Shaping an antibody to the surface of a ferredoxin

Charged and polar side chains are comfortable in water, so a binder that covers them must make up for the water it displaces. That is the problem on this 2Fe-2S ferredoxin-type domain-containing protein from Betaproteobacteria, where the site mixes such groups with hydrophobic ones across strands, loops and a short helix.

The target sequence is: MSETAPQPVFRVTLLPGGETFDCAADQPLMLAGLAAGVALPWSCRNGTCRTCISQLLQGRIEHNIPWPGLSAEEKAQGWVLPCVACPRSDVTLQCV

The starting antibody Fv is: VH: EVQLVQSGAEVKKPGESLKISCKGSGYKFTEYRIGWVRQMPGKGLEWMGDINTLYGVPTYSEKFKVQVTISADKSISTAYLQWSSLKASDTAMYYCARDLRLEAEEVISVYGYWGQGTLVTVSS VL: DIVMTQTPLSLSVTPGQPASISCRSSQSLLLTDGESILHWYLQKPGQSPQLLIYKASNRASGVPDRFSGSGSGTDFTLKISRVEAEDVGVYYCSQSKQFPPTFGQGTKVEIK

In silico complex, binder last:
Amino acid sequence: MSETAPQPVFRVTLLPGGETFDCAADQPLMLAGLAAGVALPWSCRNGTCRTCISQLLQGRIEHNIPWPGLSAEEKAQGWVLPCVACPRSDVTLQCV
Amino acid sequence: EVQLVQSGAEVKKPGESLKISCKGSGYKFTEYRIGWVRQMPGKGLEWMGDINTLYGVPTYSEKFKVQVTISADKSISTAYLQWSSLKASDTAMYYCARDLRLEAEEVISVYGYWGQGTLVTVSS
Amino acid sequence: DIVMTQTPLSLSVTPGQPASISCRSSQSLLLTDGESILHWYLQKPGQSPQLLIYKASNRASGVPDRFSGSGSGTDFTLKISRVEAEDVGVYYCSQSKQFPPTFGQGTKVEIK
Repeated sequence: MSETAPQPVFRVTLLPGGETFDCAADQPLMLAGLAAGVALPWSCRNGTCRTCISQLLQGRIEHNIPWPGLSAEEKAQGWVLPCVACPRSDVTLQCV
Repeated sequence: EVQLVQSGAEVKKPGESLKISCKGSGYKFTEYRIGWVRQMPGKGLEWMGDINTLYGVPTYSEKFKVQVTISADKSISTAYLQWSSLKASDTAMYYCARDLRLEAEEVISVYGYWGQGTLVTVSS
Repeated sequence: DIVMTQTPLSLSVTPGQPASISCRSSQSLLLTDGESILHWYLQKPGQSPQLLIYKASNRASGVPDRFSGSGSGTDFTLKISRVEAEDVGVYYCSQSKQFPPTFGQGTKVEIK
């Protein structure tokens, strides 16, 4: 049995409530939040319906699908889809 | 060249409204957030809030949440800071500032570019 | 909110001599990747603030290499290796690790 190097784990903070949870770099933010018992908007798992859209207030992410339902300008402004976004640093999110 | 040009100094009386502006140029306005920072006379810097310029969605510190309105008009690349009823304690210098973008899909809230400031004086 | 405390609040420096400013945060600014989300700004007399250092030790574009930042977690230092007349002003540290971003109270640097 062979294991790859562990993925970095980042701290996620949700506003305005201040809830926190850990999320691995290869794990979507929504799934990590659900696993930790923290509610996030939940409707779509493929990144196309935008009902999970949230605002990144601090940090860096990367979407794990080639065409998330976000324009280049939305990505540049920190709009994220937590159902398909993985952290690349500690992050602070605000659900809209 | 990235520039943030603010509207001119204002002298107001308590109870009056005011809207000051910050026009961005030399970059794509809708790709960067604009923050607002207050500096009371002889005092340090205070973060008031910022705005997502693509959809005009502001975020406020709790201290300023009910005191001001932050808005933007992307058609003219301009962000605004607005009071409905000024108080003498609102006398200060107000700066707008643009985020530094280091990586795609990253928000750091660190300001690499600043407007020249707008002095607001509120006195009877 | 994270409180940022600067020392000293005022500093007089002979031109050509080094200067050092300390900044302490009430909570750790350290991220799990080892970076500290602490920034330094300079506000020269009559001017807007300008960014000097971001993420504790990275110089902003156009900032001379006589400016350096160090520290991690809760304790940070800005050093000017040789103070020049153009370096006078008020230096602020700022954190953006935890919302909302906050600033230190400032350190006024003067030439003596």

Every structure and change in binding here is predicted, not measured. Binder residues carry H: or L: for the heavy or light chain, and target residues have no prefix. Numbering is sequential along each chain. Each trial is compared with the reference, the best design so far, and its replacements are kept only if it does better.

For binding to the target, is H:R101F/H:E105T an upgrade or a downgrade? A predicted downgrade. In the reference, H:Arg101 only grazes Ala76, while H:Glu105 pairs its backbone with Ile61, rests against Lys75 and hydrogen bonds to His63. The variant cannot be placed reliably on the target, so its contacts offer no explanation.

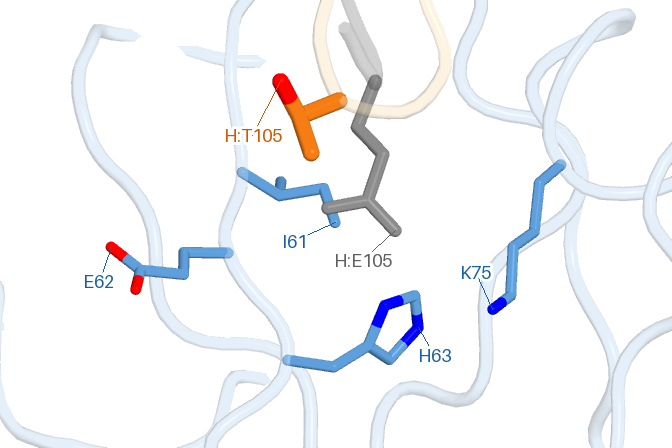
H:E105T beside Ile61, His63 and Lys75, with the old side chain gray, the new one orange and target residues blue. Each close-up shows one of several predicted models, with close polar atoms joined by dashes; the discussion ignores those that don't recur across predictions.

Assume H:T30P/H:V107I is introduced. Is binding predicted to drop? No, it stays about level. H:Pro30 keeps the backbone hydrogen bond to Gln77 but has no hydroxyl for Glu73, which also loses its salt bridge with H:Lys28. H:Ile107 keeps valine's contacts from Leu56 to Gly59 and reaches Gly78, perhaps offsetting those losses.

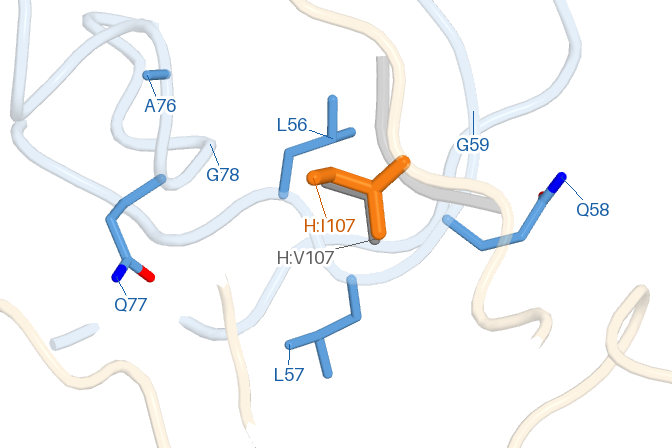
H:V107I with Leu56 through Gly59 and Ala76 through Gly78.

If H:R33K/H:E103L goes into the binder, is the complex more or less stable? About equally stable, by prediction. Lysine gives up arginine's hydrogen bond to Gln55, and leucine gives up glutamate's salt bridge with Arg60. Neither interaction seems essential here, possibly because water serves those groups nearly as well.

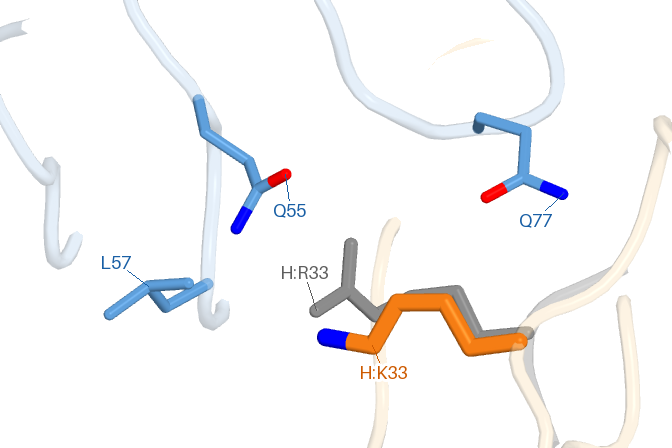
H:R33K near Gln55, Leu57 and Gln77.

Does H:Y55K/L:L31M improve binding, or is it a liability? Neither; it is predicted to be neutral. H:Lys55 lies against Glu74 and Trp79 as tyrosine does, exchanging a hydrogen bond to Glu74 for a salt bridge. Its long carbon chain and charged tip plausibly stand in for the ring and hydroxyl. L:Met31, like leucine, touches Asp90.

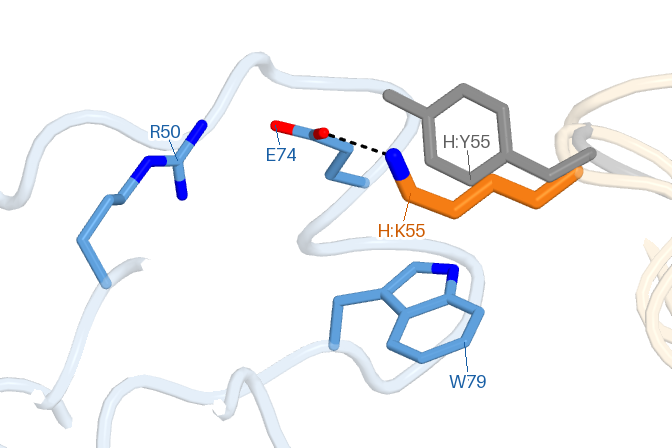
H:Y55K with Arg50, Glu74 and Trp79.

Is H:N52D/H:I108Y an upgrade or a downgrade for binding? A predicted upgrade, and it becomes the reference. Isoleucine at H:108 makes no consistent contact, whereas tyrosine lies against Gly59 and Arg60 and hydrogen bonds to Ser89. H:Asp52 stays against Gln77 and Trp79 but loses the bond to the Gln77 backbone. Among other shifts, L:Glu35 gains a salt bridge with Arg60. Tyrosine's reach is an appealing explanation, though the two replacements cannot be separated.

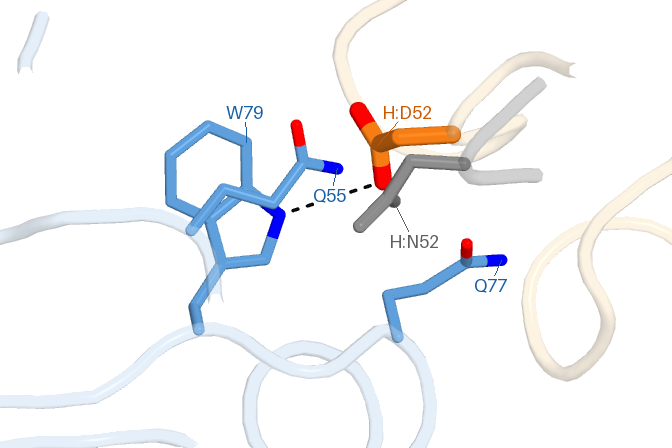
H:N52D beside Gln55, Gln77 and Trp79.

Suppose H:D52N/H:Y55N is introduced. Is binding predicted to drop? Yes, steeply. H:Asn55 still touches Trp79 but loses Glu74, and the restored H:Asn52 bonds to Gln55 instead of Trp79. H:Val57 also leaves Trp79. Since lysine is tolerated at H:55, asparagine may simply be too short to span this part of the site.

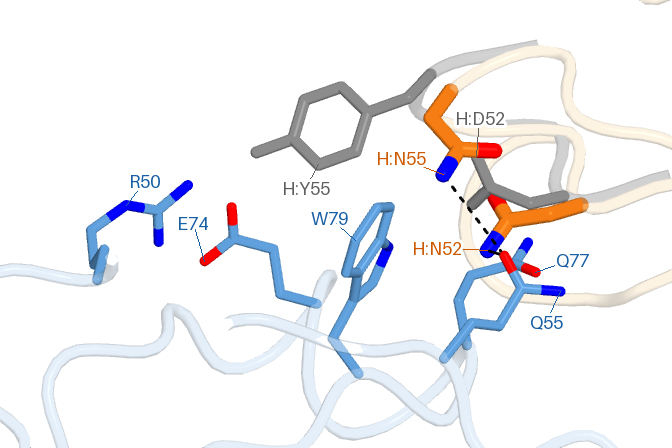
H:D52N/H:Y55N with Gln55, Glu74, Gln77 and Trp79.

With H:R33P/L:I37L, is the complex more or less stable? Far less stable, by prediction. In the reference, H:Arg33 hydrogen bonds to the Gln77 backbone, and L:Ile37 has no regular target partner. Proline cannot donate that bond and may distort its loop, but the variant yields no trustworthy complex to check this against.

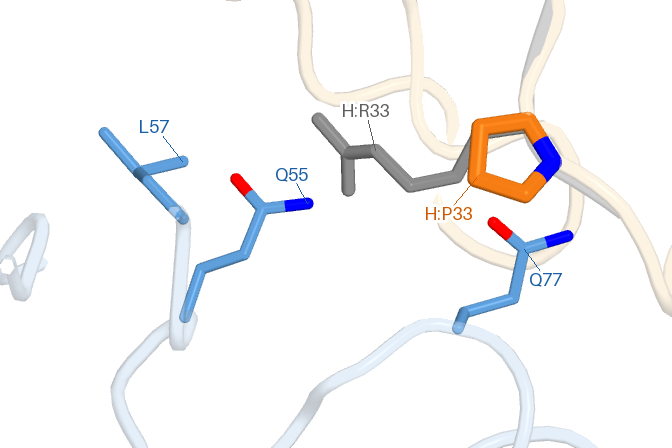
H:R33P laid onto the reference pose near Gln55, Leu57 and Gln77.

Does H:R33P/H:Y108I improve binding, or is it a liability? It is a large predicted liability. The pair removes both the arginine that bonds to Gln77 and the tyrosine that meets Gly59, Arg60 and Ser89. Either loss could matter, and how the variant sits on the target is uncertain.

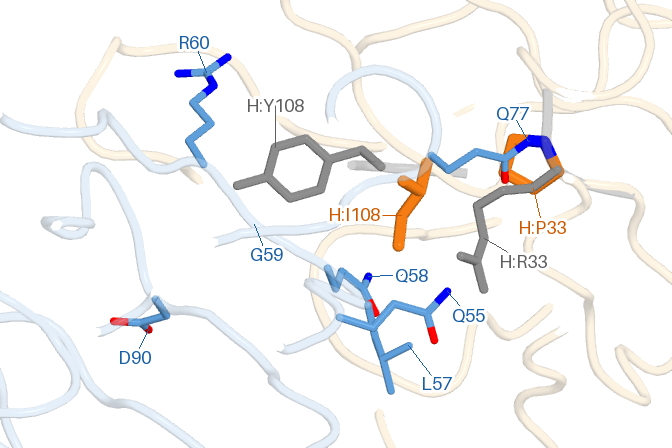
H:R33P/H:Y108I laid onto the reference pose with Leu57 through Arg60 and Gln77.

For binding, is H:E105F/H:V107F an upgrade or a downgrade? A computed upgrade, and both replacements join the reference. H:Phe105 keeps the backbone pairing with Ile61 and settles among Ile61, His63, Leu70, Lys75 and Val80. H:Phe107 keeps its pairing with Gly59 and its contact with Leu56, trading Leu57 and Gln58 for Ala76, Gln77 and Gly78. The rings probably bury more surface while the backbone bonds hold the loop in register.

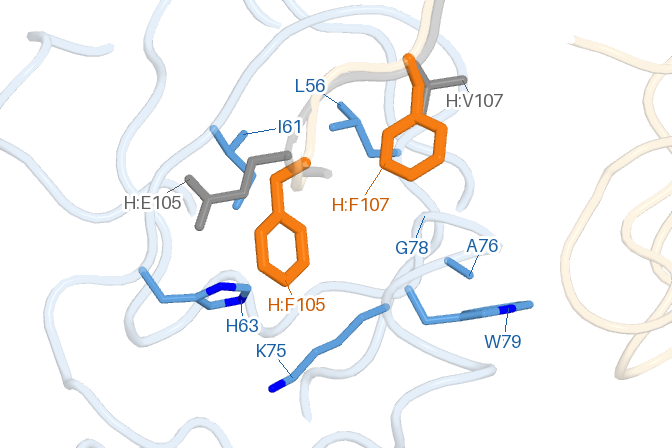
H:E105F/H:V107F among Leu56, Ile61, His63, Lys75, Ala76 and Gly78.

Assume H:R33F/L:L31Y is introduced. Is binding expected to drop? Yes, by a lot. H:Arg33 now hydrogen bonds to the backbone of Leu56, Leu57 and Gln77, which a phenyl ring cannot do, and L:Leu31 rests on Arg60. Leaving those backbone oxygens unpaired could be costly, although no dependable arrangement emerges for the variant.

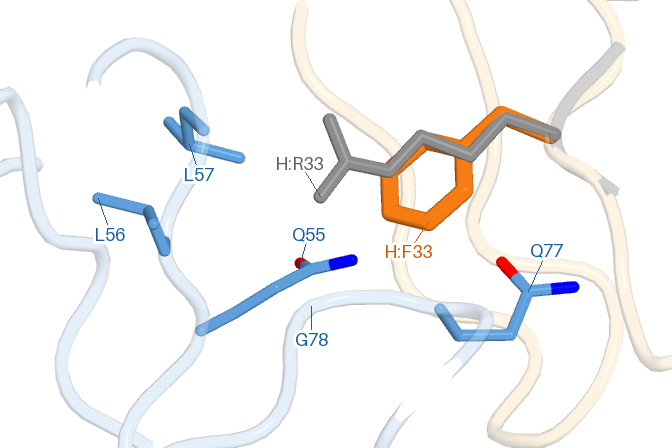
H:R33F laid onto the reference pose beside Leu56, Leu57 and Gln77.

If H:F105L/H:E106I goes in, is the complex more or less stable? Much less stable in the prediction. H:Leu105 keeps Ile61 and Lys75 but falls short of His63, Leu70 and Val80. H:Ile106 touches Arg60 without glutamate's salt bridge, and L:Glu35 loses its bridge too. An underfilled hydrophobic patch and lost charge pairing may both contribute.

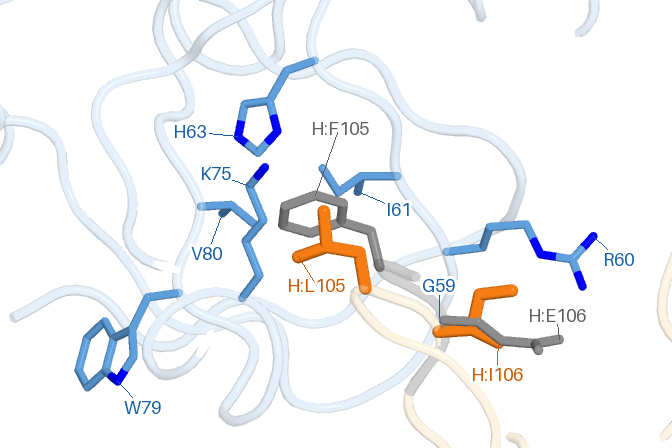
H:F105L/H:E106I with Arg60, Ile61, His63, Lys75 and Val80.

Does H:E31N/L:L31E help binding, or is it a liability? Neither; predicted binding is about unchanged. H:Asn31 touches Ala76 as before, while L:Glu31 meets Ser89 instead of Arg60. The Arg60 salt bridges with H:Glu106 and L:Glu35 disappear, but so does the close approach of positive L:Lys55 to Arg60, and L:Lys97 pairs with Asp90. These changes may roughly cancel.

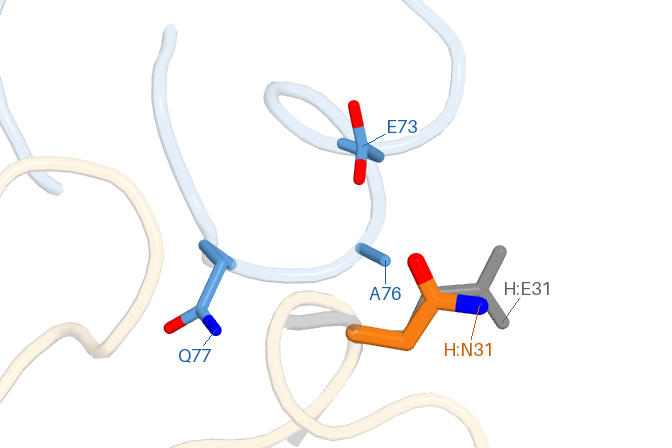
H:E31N near Glu73, Ala76 and Gln77.

Is L:K55E/L:F99N an upgrade or a downgrade for binding? A severe predicted downgrade. Reversing the charge of L:Lys55 should in principle relieve repulsion from Arg60, but the pair also removes L:Phe99, which leans on Leu15 and bonds through its backbone to Gln58. Lost hydrophobic contact may be the cost, though the variant's placement is too uncertain to tell.

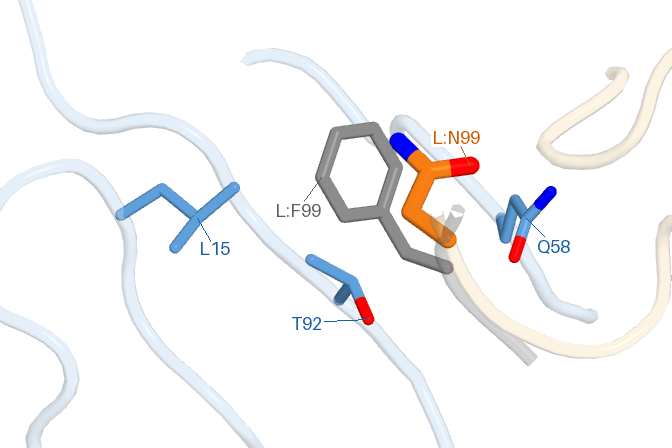
L:F99N laid onto the reference pose with Leu15, Gln58 and Thr92.

Suppose H:E31L/L:S96L is introduced. Is binding predicted to fall? Yes, it falls. H:Leu31 touches Glu73 as well as Ala76, and L:Leu96 presses against Gln58 without the backbone hydrogen bond that serine makes. Yet L:Lys97 picks up a bond to Gln58 and other contacts appear, so the contacts do not readily explain the decline.

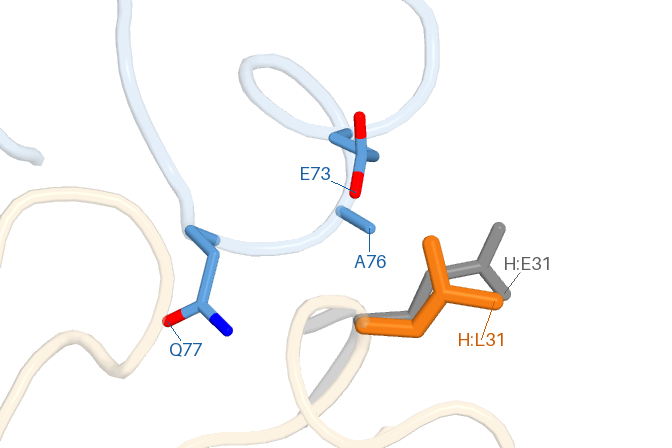
H:E31L beside Glu73, Ala76 and Gln77.

With H:E31F/H:R33P, is the complex more or less stable? It is computed to be far less stable. H:Phe31 spreads over Ala72, Glu73 and Ala76, but H:Pro33 merely brushes Gln77, with none of arginine's bonds to the target backbone. L:Ser96 and L:Phe99 also lose their bonds to Gln58. Extra helix contact apparently cannot make up for the missing hydrogen bonds.

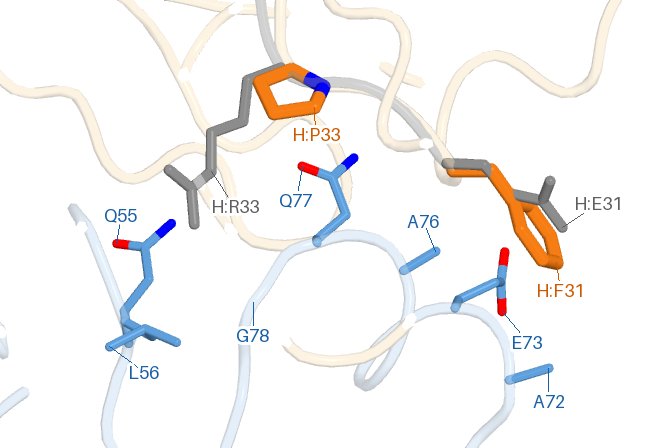
H:E31F/H:R33P with Leu56, Ala72, Glu73, Ala76 and Gln77.

Does H:A104E/L:F99L improve binding, or is it a liability? It improves predicted binding and becomes the reference. L:Leu99 keeps the backbone bond to Gln58 and exchanges Leu15 for Leu57, Gln58 and Thr92. H:Glu104 just reaches Lys75, where alanine has no lasting contact. A branched side chain may fit these strands better than a flat ring, and attraction to Lys75 may help, but neither effect is isolated.

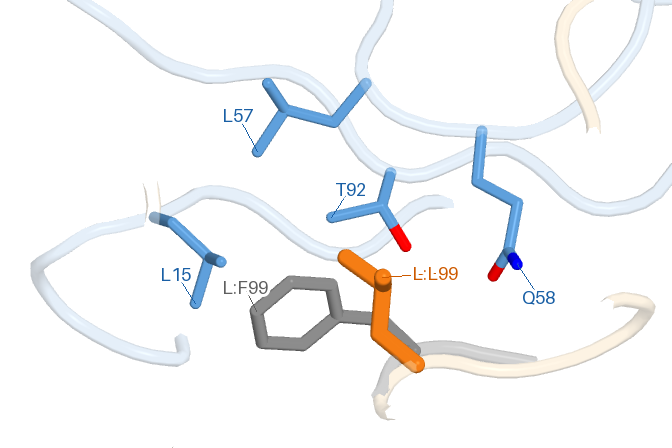
L:F99L among Leu15, Leu57, Gln58 and Thr92.

For binding, is H:F105E/L:L31D an upgrade or a downgrade? A predicted downgrade. H:Glu105 holds Ile61 and hydrogen bonds to His63 but abandons Leu70, Lys75 and Val80. L:Asp31 gains a salt bridge with Arg60, and L:Thr32 adds hydrogen bonds. These polar gains seem worth less than the ring's packing.

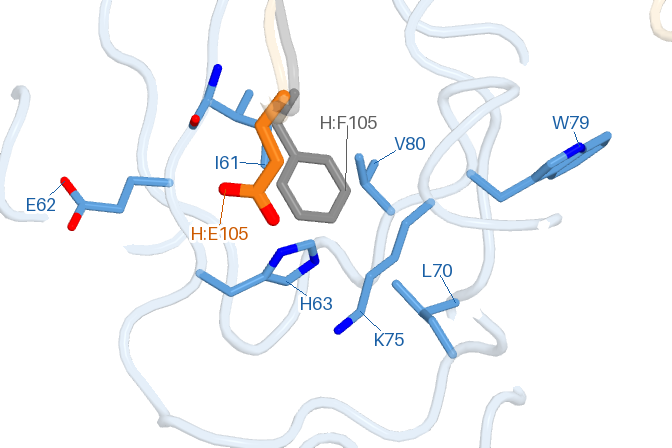
H:F105E with Ile61, His63, Leu70, Lys75 and Val80.

Assume H:R33H/H:E106L is introduced. Is binding predicted to drop? Yes, sharply. Histidine is shorter than arginine and usually neutral, so it probably cannot serve the backbone of Leu56, Leu57 and Gln77, and leucine cannot form a salt bridge with Arg60. With no reliable structure for the variant, both explanations remain inferences.

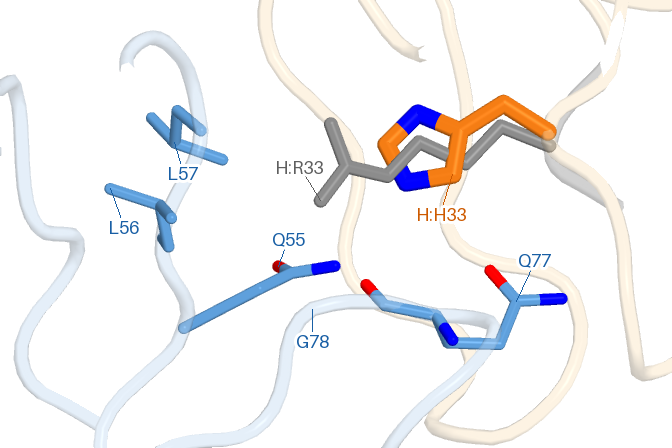
H:R33H laid onto the reference pose near Leu56, Leu57 and Gln77.

The best design overall carries H:N52D/H:A104E/H:E105F/H:V107F/H:I108Y/L:F99L and is predicted to bind far better than the start, with a confidently modelled interface.

Its sequence is: VH: EVQLVQSGAEVKKPGESLKISCKGSGYKFTEYRIGWVRQMPGKGLEWMGDIDTLYGVPTYSEKFKVQVTISADKSISTAYLQWSSLKASDTAMYYCARDLRLEEFEFYSVYGYWGQGTLVTVSS VL: DIVMTQTPLSLSVTPGQPASISCRSSQSLLLTDGESILHWYLQKPGQSPQLLIYKASNRASGVPDRFSGSGSGTDFTLKISRVEAEDVGVYYCSQSKQLPPTFGQGTKVEIK

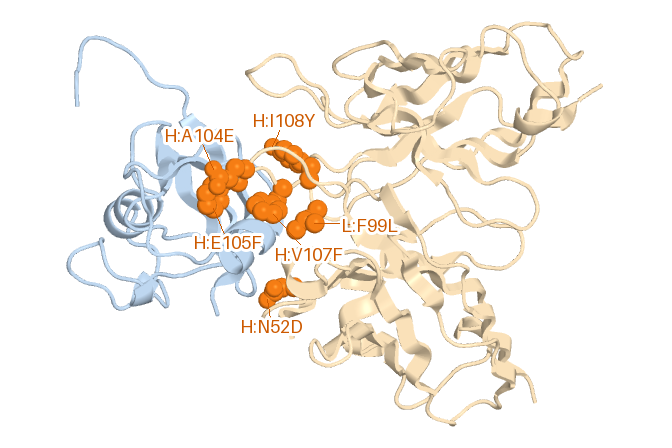
The whole final complex, with the target pale blue, the binder pale orange and side chains that differ from the start as orange spheres.

Because the replacements come in pairs, lessons about single positions are inferred. The predictions favor a third heavy-chain loop that pairs its backbone with Gly59 and Ile61 and presents aromatic rings: H:Phe105 toward Ile61, Leu70 and Val80, H:Phe107 between Leu56 and the helix end, and H:Tyr108 over Gly59 and Arg60. Variants with leucine or glutamate in place of H:Phe105 fare worse.

They also favor a long, positive hydrogen bond donor at H:33. Arginine reaches the target backbone and lysine is tolerated in the starting design, whereas every variant with proline, phenylalanine or histidine there does far worse. Around Glu74 and Trp79, the preferred combination is H:Asp52 with a long, polar-tipped side chain at H:55, such as tyrosine, rather than a short asparagine.

On the light chain, the predictions favor hydrophobic leucine at L:99, avoiding asparagine, and a small serine at L:96. Arg60 is best met with an acid at H:106, where variants with hydrophobic replacements do poorly. Individual salt bridges nonetheless appear exchangeable, and a new one is unlikely to repay the loss of well-packed hydrophobic surface.